Student: The target is a BON domain-containing protein from Dyella: MRLRMMAGLAIWVAGQALAFQAAPAPTHQAASQIHSSADAQLQASVRRAIANDASLSDAGHRVVVIVSDSAVVLRGRVQDDAEKSRIDMLVRSVSGVKEVTDELDVKQ

The starting nanobody, numbered sequentially, is: EVQLVESGGGLVQPGRSLTLSCAASGFTVSSYAMGWYRQAPGKQRELVAAINSRGTQYADSVKGRFTISRDNAKNSIYLQMNSLRPEDTALYYCAALDRVRNQMYWGQGTQVTVSS

Folding the sequences together gives this model.
């Protein structure tokens, strides 16, 4: 649980400056950064789970992880169907992942 | 030793229901990410439904028709399959992921055939 990181990503909206401190011109920036930071945290967790799985091939460790709004897209080449299925289930087990789109390619 | 044993497959008519069961031994089902995969002839194995401590996930093709559940007392997971269609015909596998040992376990599979 990373409460300190979430606090540093406080939510802001454009045009909210008057209700709060002088918009750190950053009302829109803060909202964008919060969205990006939550996605970045989830992406890091997914990448860590993949990196920590010693049974994956080098290709499996290099899969591309794209995160948006708790949904994960997996792209890249993996060794075989078993590795594809393994990465698929592994990623779905990471805290915060709500949906996975498995676009992994088994060829080559 | 980890074992997963599926049962409940069979031949059913379109529109009917089946319940698949997967009895686990060698681990506690509540501690692992688990799911059902299926494979039709000539196709890649695909996820059907997954369950873990945080909830459930489903393939788009089965949402609203299939439900995965867990019974910790029986150390089992289930797949309730309603409104079955011919395209649901496949060999269905139970799977479990041990993230501590980086091991994925599979059952032997149970055949589901949906045909007139």
């Amino acid at each position: 649980m990373r409460l300190r990181m979430m606090a540093g990503l406080a939510i802001w909206v454009a045009g909210q400056a008057l209700a709060f401190q002088a918009a750190p011109a950053p009302t829109h920036q803060a909202a964008s950064q919060i969205h990006s930071s939550a996605d970045a945290q989830l992406q890091a967790s997914v990448r860590r789970a993949i990196a920590n799985d010693a049974s994956l091939s080098d290709a499996g460790h290099r899969v591309v992880v794209i995160v948006s709004d708790s949904a994960v897209v997996l792209r890249g080449r993996v060794q075989d169907d078993a590795e594809k299925s393994r990465i698929d289930m592994l990623v779905r087990s990471v805290s915060g992942v709500k949906e996975v789109t498995d676009e992994l390619d088994v060829k080559q | 030793e980890v074992q997963l044993v599926e049962s409940g497959g069979g031949l059913v008519q379109p529109g009917r229901s089946l319940t698949l069961s997967c009895a686990a031994s060698g681990f506690t089902v509540s501690s692992y990410a688990m799911g059902w995969y299926r494979q039709a002839p000539g196709k890649q194995r695909e996820l059907v439904a997954a369950i873990n401590s945080r909830g459930t996930q489903y393939a788009d093709s089965v949402k609203g028709r299939f439900t995965i559940s867990r019974d910790n007392a029986k150390n089992s997971i289930y797949l309730q399959m309603n409104s079955l269609r011919p395209e649901d015909t496949a060999l269905y596998y139970c799977a479990a992921l041990d993230r501590v040992r980086n091991q994925m376990y599979w059952g032997q599979g149970t055949q589901v055939t949906v045909s007139s």

Tutor: All structures here are modeled, so every effect on binding is a prediction rather than a measurement.

Student: The first trial is N102Q. In CDR3, binder N102 rests against target D53, and its backbone hydrogen-bonds to R86. What is the net effect?

Tutor: A predicted gain in binding, making this the current lead. Q102 keeps both contacts and adds hydrogen bonds to the target backbone at N52 and A54, probably because the extra methylene extends its amide's reach.

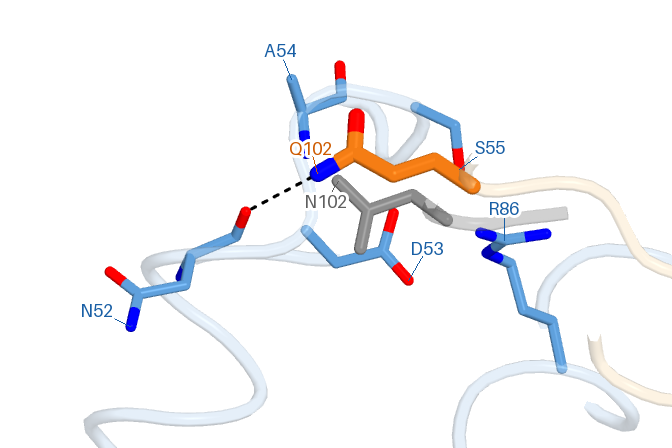
N102Q, with the old side chain gray, the new orange, and target N52, D53, A54, S55 and R86 blue. Dashes in these pictures mark polar contacts in a single prediction; some don't hold up in repeat predictions, and the text doesn't count them.

Student: Suppose S53R+Q102L is present, replacing that glutamine and binder S53, which has no steady contact. Is the binder poorer?

Tutor: Yes, it is predicted to be. R53 finds no lasting partner, and L102 keeps only the backbone bond to target R86. The missing amide may be responsible.

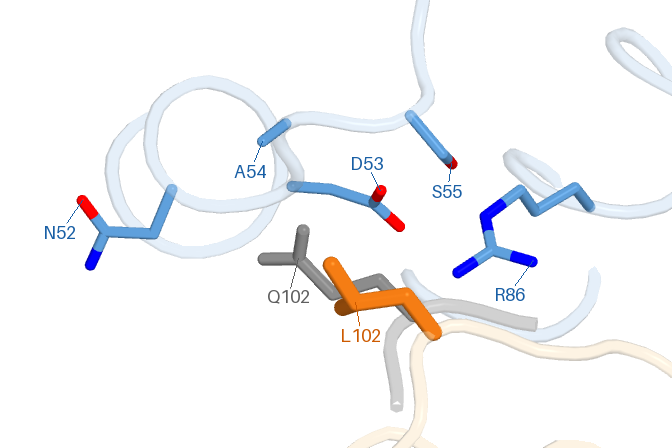
Q102L beside target N52, D53, A54 and R86.

Student: Does Q102G+Q103R damage the interface? It changes the same glutamine and its neighbor, which grazes target R86.

Tutor: Yes, predicted binding suffers. R103 still only grazes R86, while glycine has no side chain to reach target N52, D53 and A54, a plausible cause.

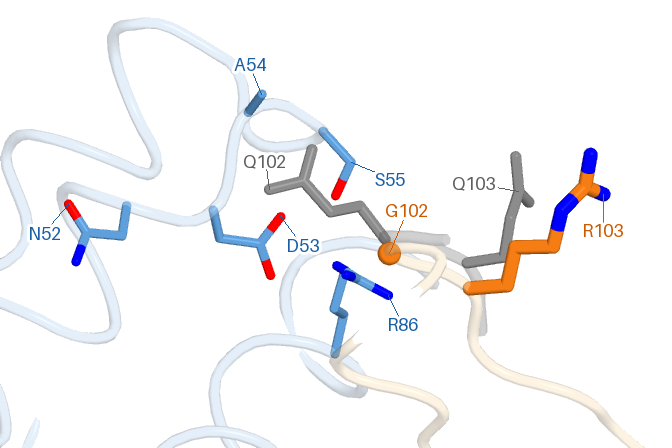
Q102G+Q103R beside target N52, D53, A54 and R86.

Student: Binder M104 lies against target S85, R86 and M89. What is the net effect of M104E?

Tutor: A loss in modeled binding. Of those partners, E104 retains only R86. A carboxylate seems a poor replacement for methionine's flexible, nonpolar chain, even beside an arginine.

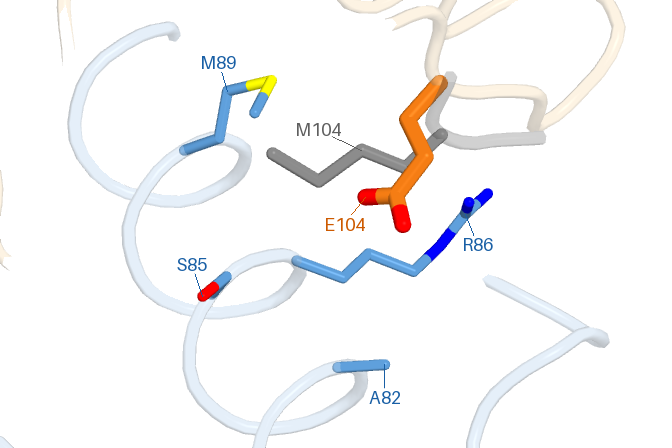
M104E beside target S85, R86 and M89.

Student: In CDR2, Q57 leans on target R92 and hydrogen-bonds to its side chain and backbone. Would Q57Y make a poorer binder?

Tutor: Yes, a far poorer one in the predictions, with no reliable placement on the target. A bulky ring probably cannot reproduce the amide's bonds.

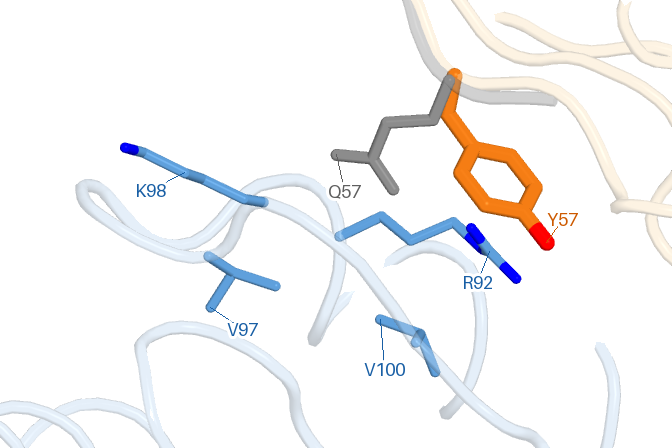
Q57Y overlaid on the lead's pose, near target R92, V97 and K98.

Student: Binder A50 only brushes target R92. Does A50V harm the interface?

Tutor: Yes, binding is expected to suffer. Valine packs against R92, but binder R99 loses a hydrogen bond to target S93, and Q102 its packing against target A54. The added bulk may shift the fit.

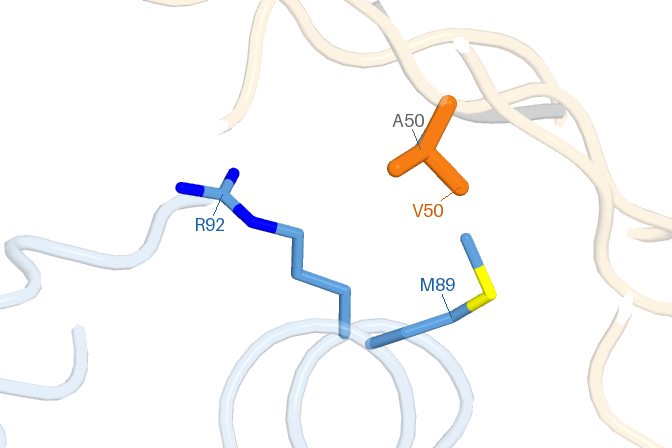
A50V beside target M89 and R92.

Student: In CDR3, L97 nestles against target R86, M89 and L90. What does L97W do on balance?

Tutor: It causes a large predicted loss, leaving no dependable pose. Tryptophan is probably too big for the space leucine fills on this helix.

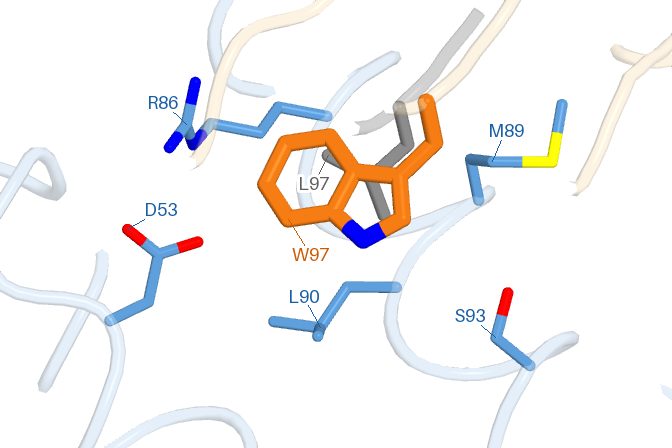
L97W beside target R86, M89, L90 and S93.

Student: Binder R54 touches target S95. With R54M, is binding poorer?

Tutor: No, it is predicted to improve, and this becomes the current lead. M54 spreads across target S93, V94 and S95, perhaps settling there more easily than a long, positively charged arginine.

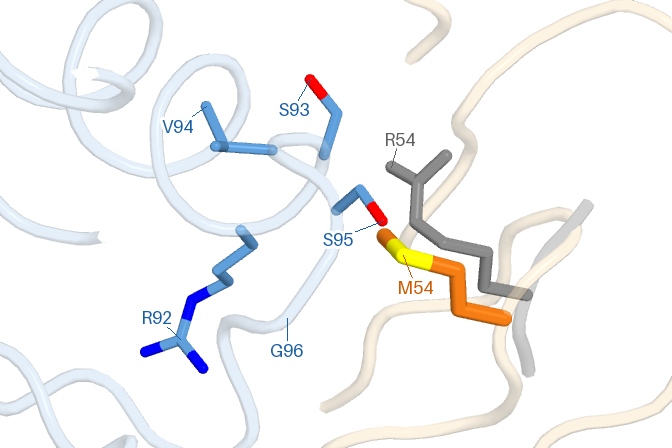
R54M beside target S93, V94 and S95.

Student: Binder A33 skims target M89 and S93, while binder N52 hydrogen-bonds to the backbone of target R92. Is A33Y+N52H damaging?

Tutor: Yes, computed binding suffers badly. Y33 packs against target M89, R92 and S93, but H52 loses the bond, and framework contacts with target D81 and V106 disappear. Either ring might displace the binder.

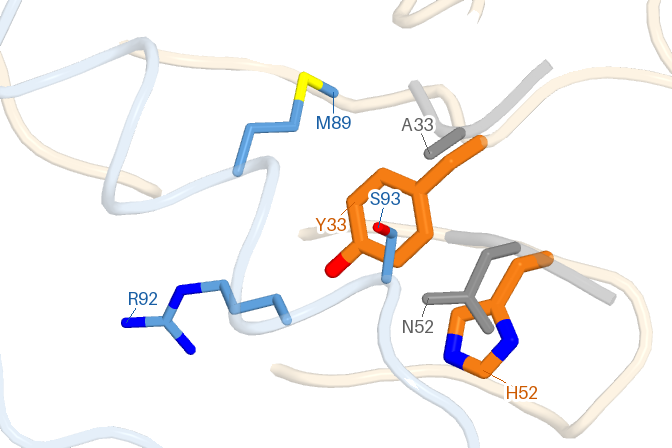
A33Y+N52H beside target M89, R92 and S93.

Student: What is the net effect of N52Q+L97Q, changing that same asparagine and the leucine lying on target M89 and L90?

Tutor: A large loss in predicted binding, and the pose is uncertain. A polar amide may suit that nonpolar patch poorly, though neither substitution is isolated.

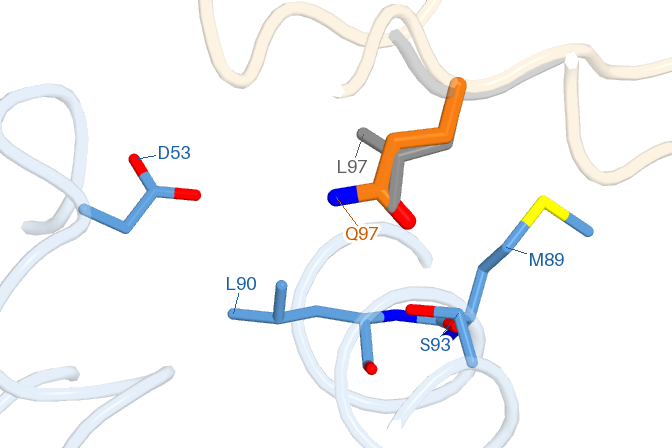
L97Q overlaid on the lead's pose, near target M89, L90 and S93.

Student: Binder Q102 still bonds to target N52, A54 and R86 and touches D53. Suppose Q102L comes alone. Is the binder poorer?

Tutor: Yes, according to the predictions. Only the backbone bond to R86 survives. Since asparagine also trails glutamine, this position seems to need both an amide and enough length.

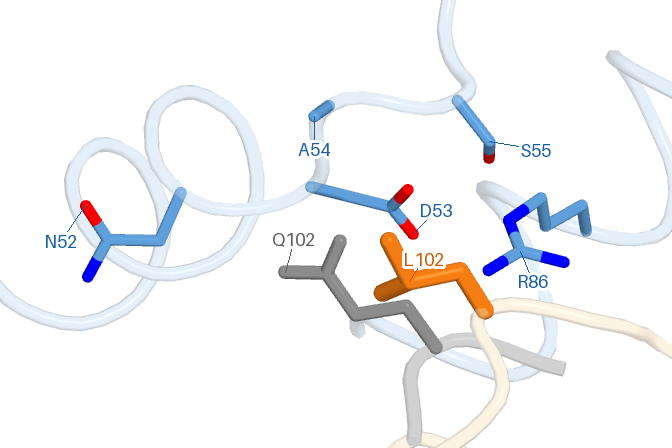
Q102L beside target N52, D53, A54 and R86.

Student: Does N52V+M54D damage the interface? Binder N52 bonds to the backbone of target R92, and M54 covers target S93 through S95.

Tutor: No, modeled binding benefits, and both substitutions join the current lead. V52 trades its bond for packing against target S93, while D54 touches S95 and hydrogen-bonds to the backbone of G96. Aspartate readily accepts bonds from a loop's backbone, which may help, but the credit belongs to the pair.

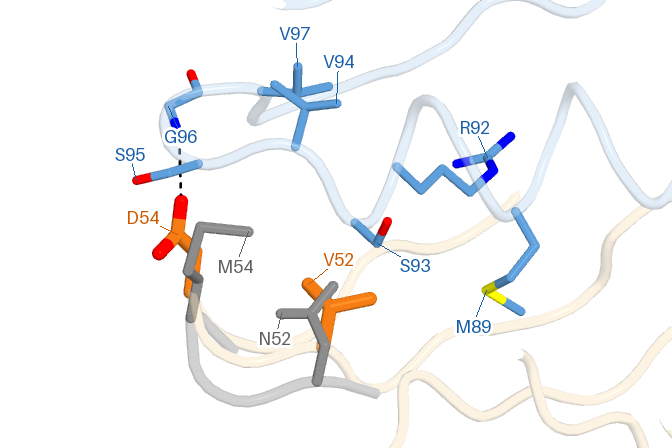
N52V+M54D beside target R92, S93, S95 and G96.

Student: Binder A33 now rests on target M89. What is the net result of A33K?

Tutor: A steep drop in predicted binding. K33 meets target S93 instead of M89. A long, charged chain probably fits badly where a methyl group sits.

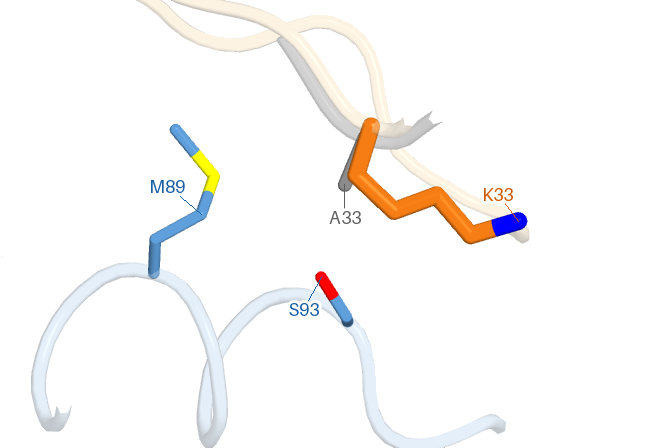
A33K beside target M89 and S93.

Student: Binder G35 scarcely reaches target M89, and R99 lies against target L90. Would G35R+R99L leave a poorer binder?

Tutor: Yes, a much poorer one is predicted, without a trustworthy pose. Arginine may not fit in glycine's space, although replacing R99 could also contribute.

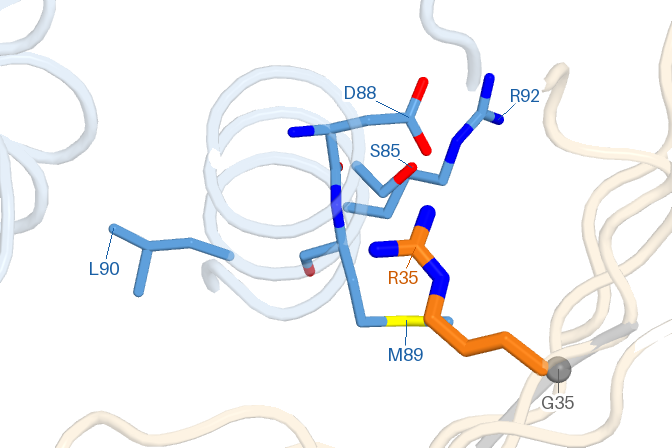
G35R overlaid on the lead's pose, near target D88, M89 and R92.

Student: Binder A50 now contacts target M89. Does A50E hurt?

Tutor: Yes, expected binding suffers severely, and no convincing arrangement emerges. As with valine, size may be the trouble, here compounded by burying a charge.

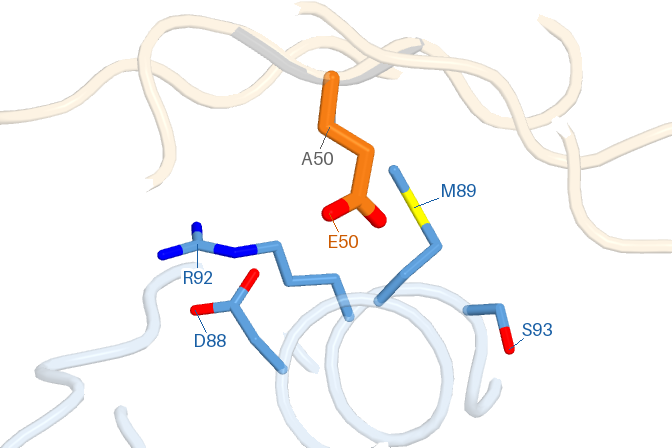
A50E overlaid on the lead's pose, near target D88, M89 and R92.

Student: What is the net effect of R99W, replacing the CDR3 arginine that lies against target L90?

Tutor: A predicted loss. W99 makes no steady contact, suggesting that a rigid ring cannot follow the path of arginine's flexible stem.

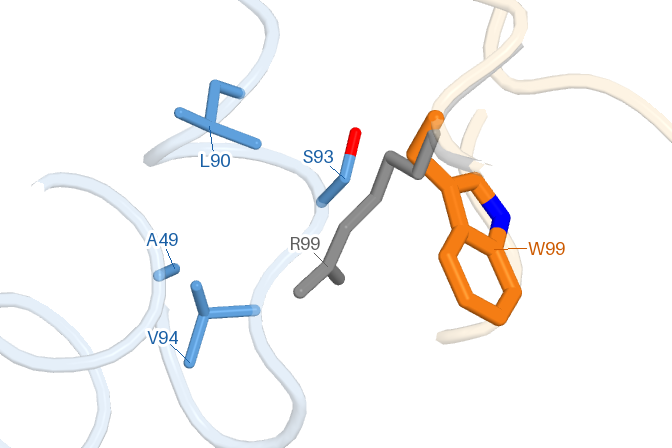
R99W beside target A49, L90, S93 and V94.

Student: Binder D54 engages target S95 and G96, and M104 covers target S85, R86 and M89. Suppose D54H+M104W is present. Is binding poorer?

Tutor: Yes, far poorer as modeled. Yet H54 hydrogen-bonds to the target backbone at R92, V94 and V97, and W104 keeps methionine's partners. The contacts do not explain this result.

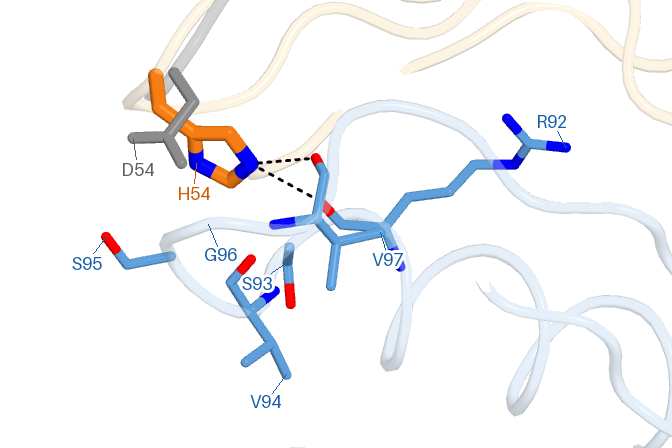
D54H beside target R92, V94, S95, G96 and V97.

Student: In CDR1, M34 and G35 both just skim target M89. Does M34L+G35A damage the interface?

Tutor: Yes, predicted binding declines. L34 stays marginal, and A35 packs against M89, but binder A33 and Y37 stop doing so. Even an added methyl may crowd this spot, though the substitution at 34 could matter too.

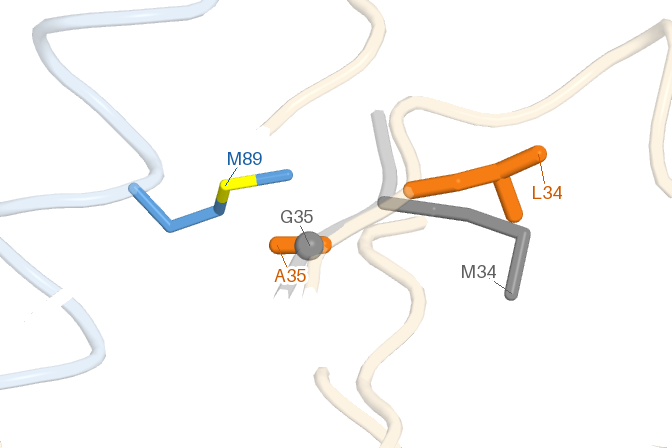
M34L+G35A beside target M89.

Student: Binder Q102 bonds to target N52, A54 and R86, while M104 spans target S85, R86 and M89. What is the net effect of Q102P+M104Q?

Tutor: A large computed loss. P102 makes only glancing contacts, and Q104 keeps just R86, although binder Q103 picks up a backbone bond to it. Proline lacks both the side-chain amide and a backbone NH, and glutamine is more polar than methionine, so both may contribute.

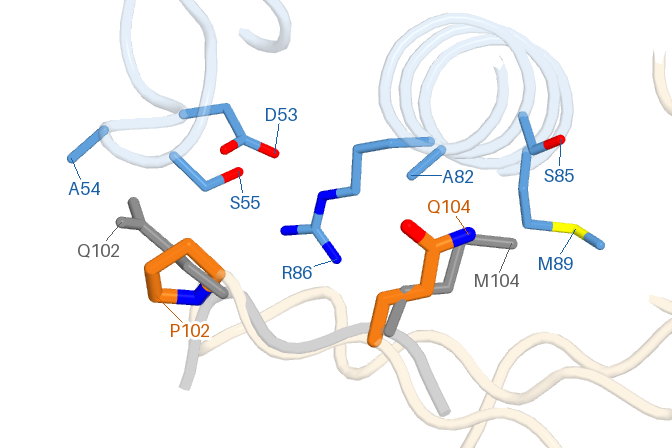
Q102P+M104Q beside target D53, S55, S85, R86 and M89.

Student: Which design comes out best overall?

Tutor: The one carrying N52V+R54D+N102Q relative to the start, with far better predicted binding: EVQLVESGGGLVQPGRSLTLSCAASGFTVSSYAMGWYRQAPGKQRELVAAIVSDGTQYADSVKGRFTISRDNAKNSIYLQMNSLRPEDTALYYCAALDRVRQQMYWGQGTQVTVSS

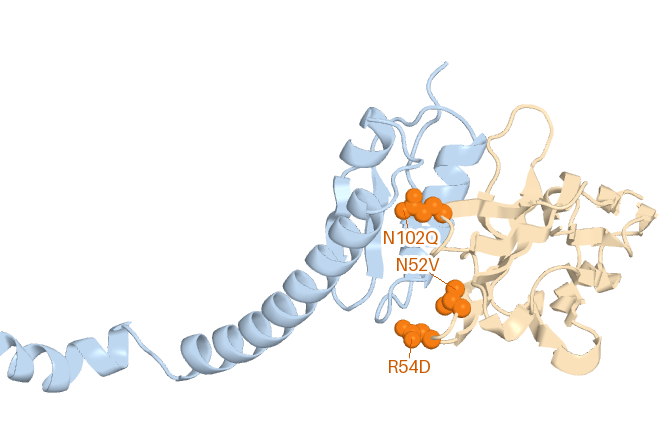
The final complex, with the target pale blue, the binder pale orange and side chains that differ from the start as orange spheres.

Student: What does this target want from a binder?

Tutor: The predictions favor a close, largely nonpolar fit along the target helix around M89. Binder L97 and M104 supply moderately sized hydrophobic chains, flexible R99 reaches target L90, and A33, G35 and A50 stay small. Framework Y37, L47 and W106 also line this helix, though no trial varies them.

Around that patch, they favor polar groups that reach the target's backbone: binder Q102 to N52 and A54, Q57 to R92 and V97, and D54, introduced together with V52, to G96. They disfavor bulk or charge at the small positions, large rings at 57, 97 or 99, a polar replacement for M104, and removing the amide at 102.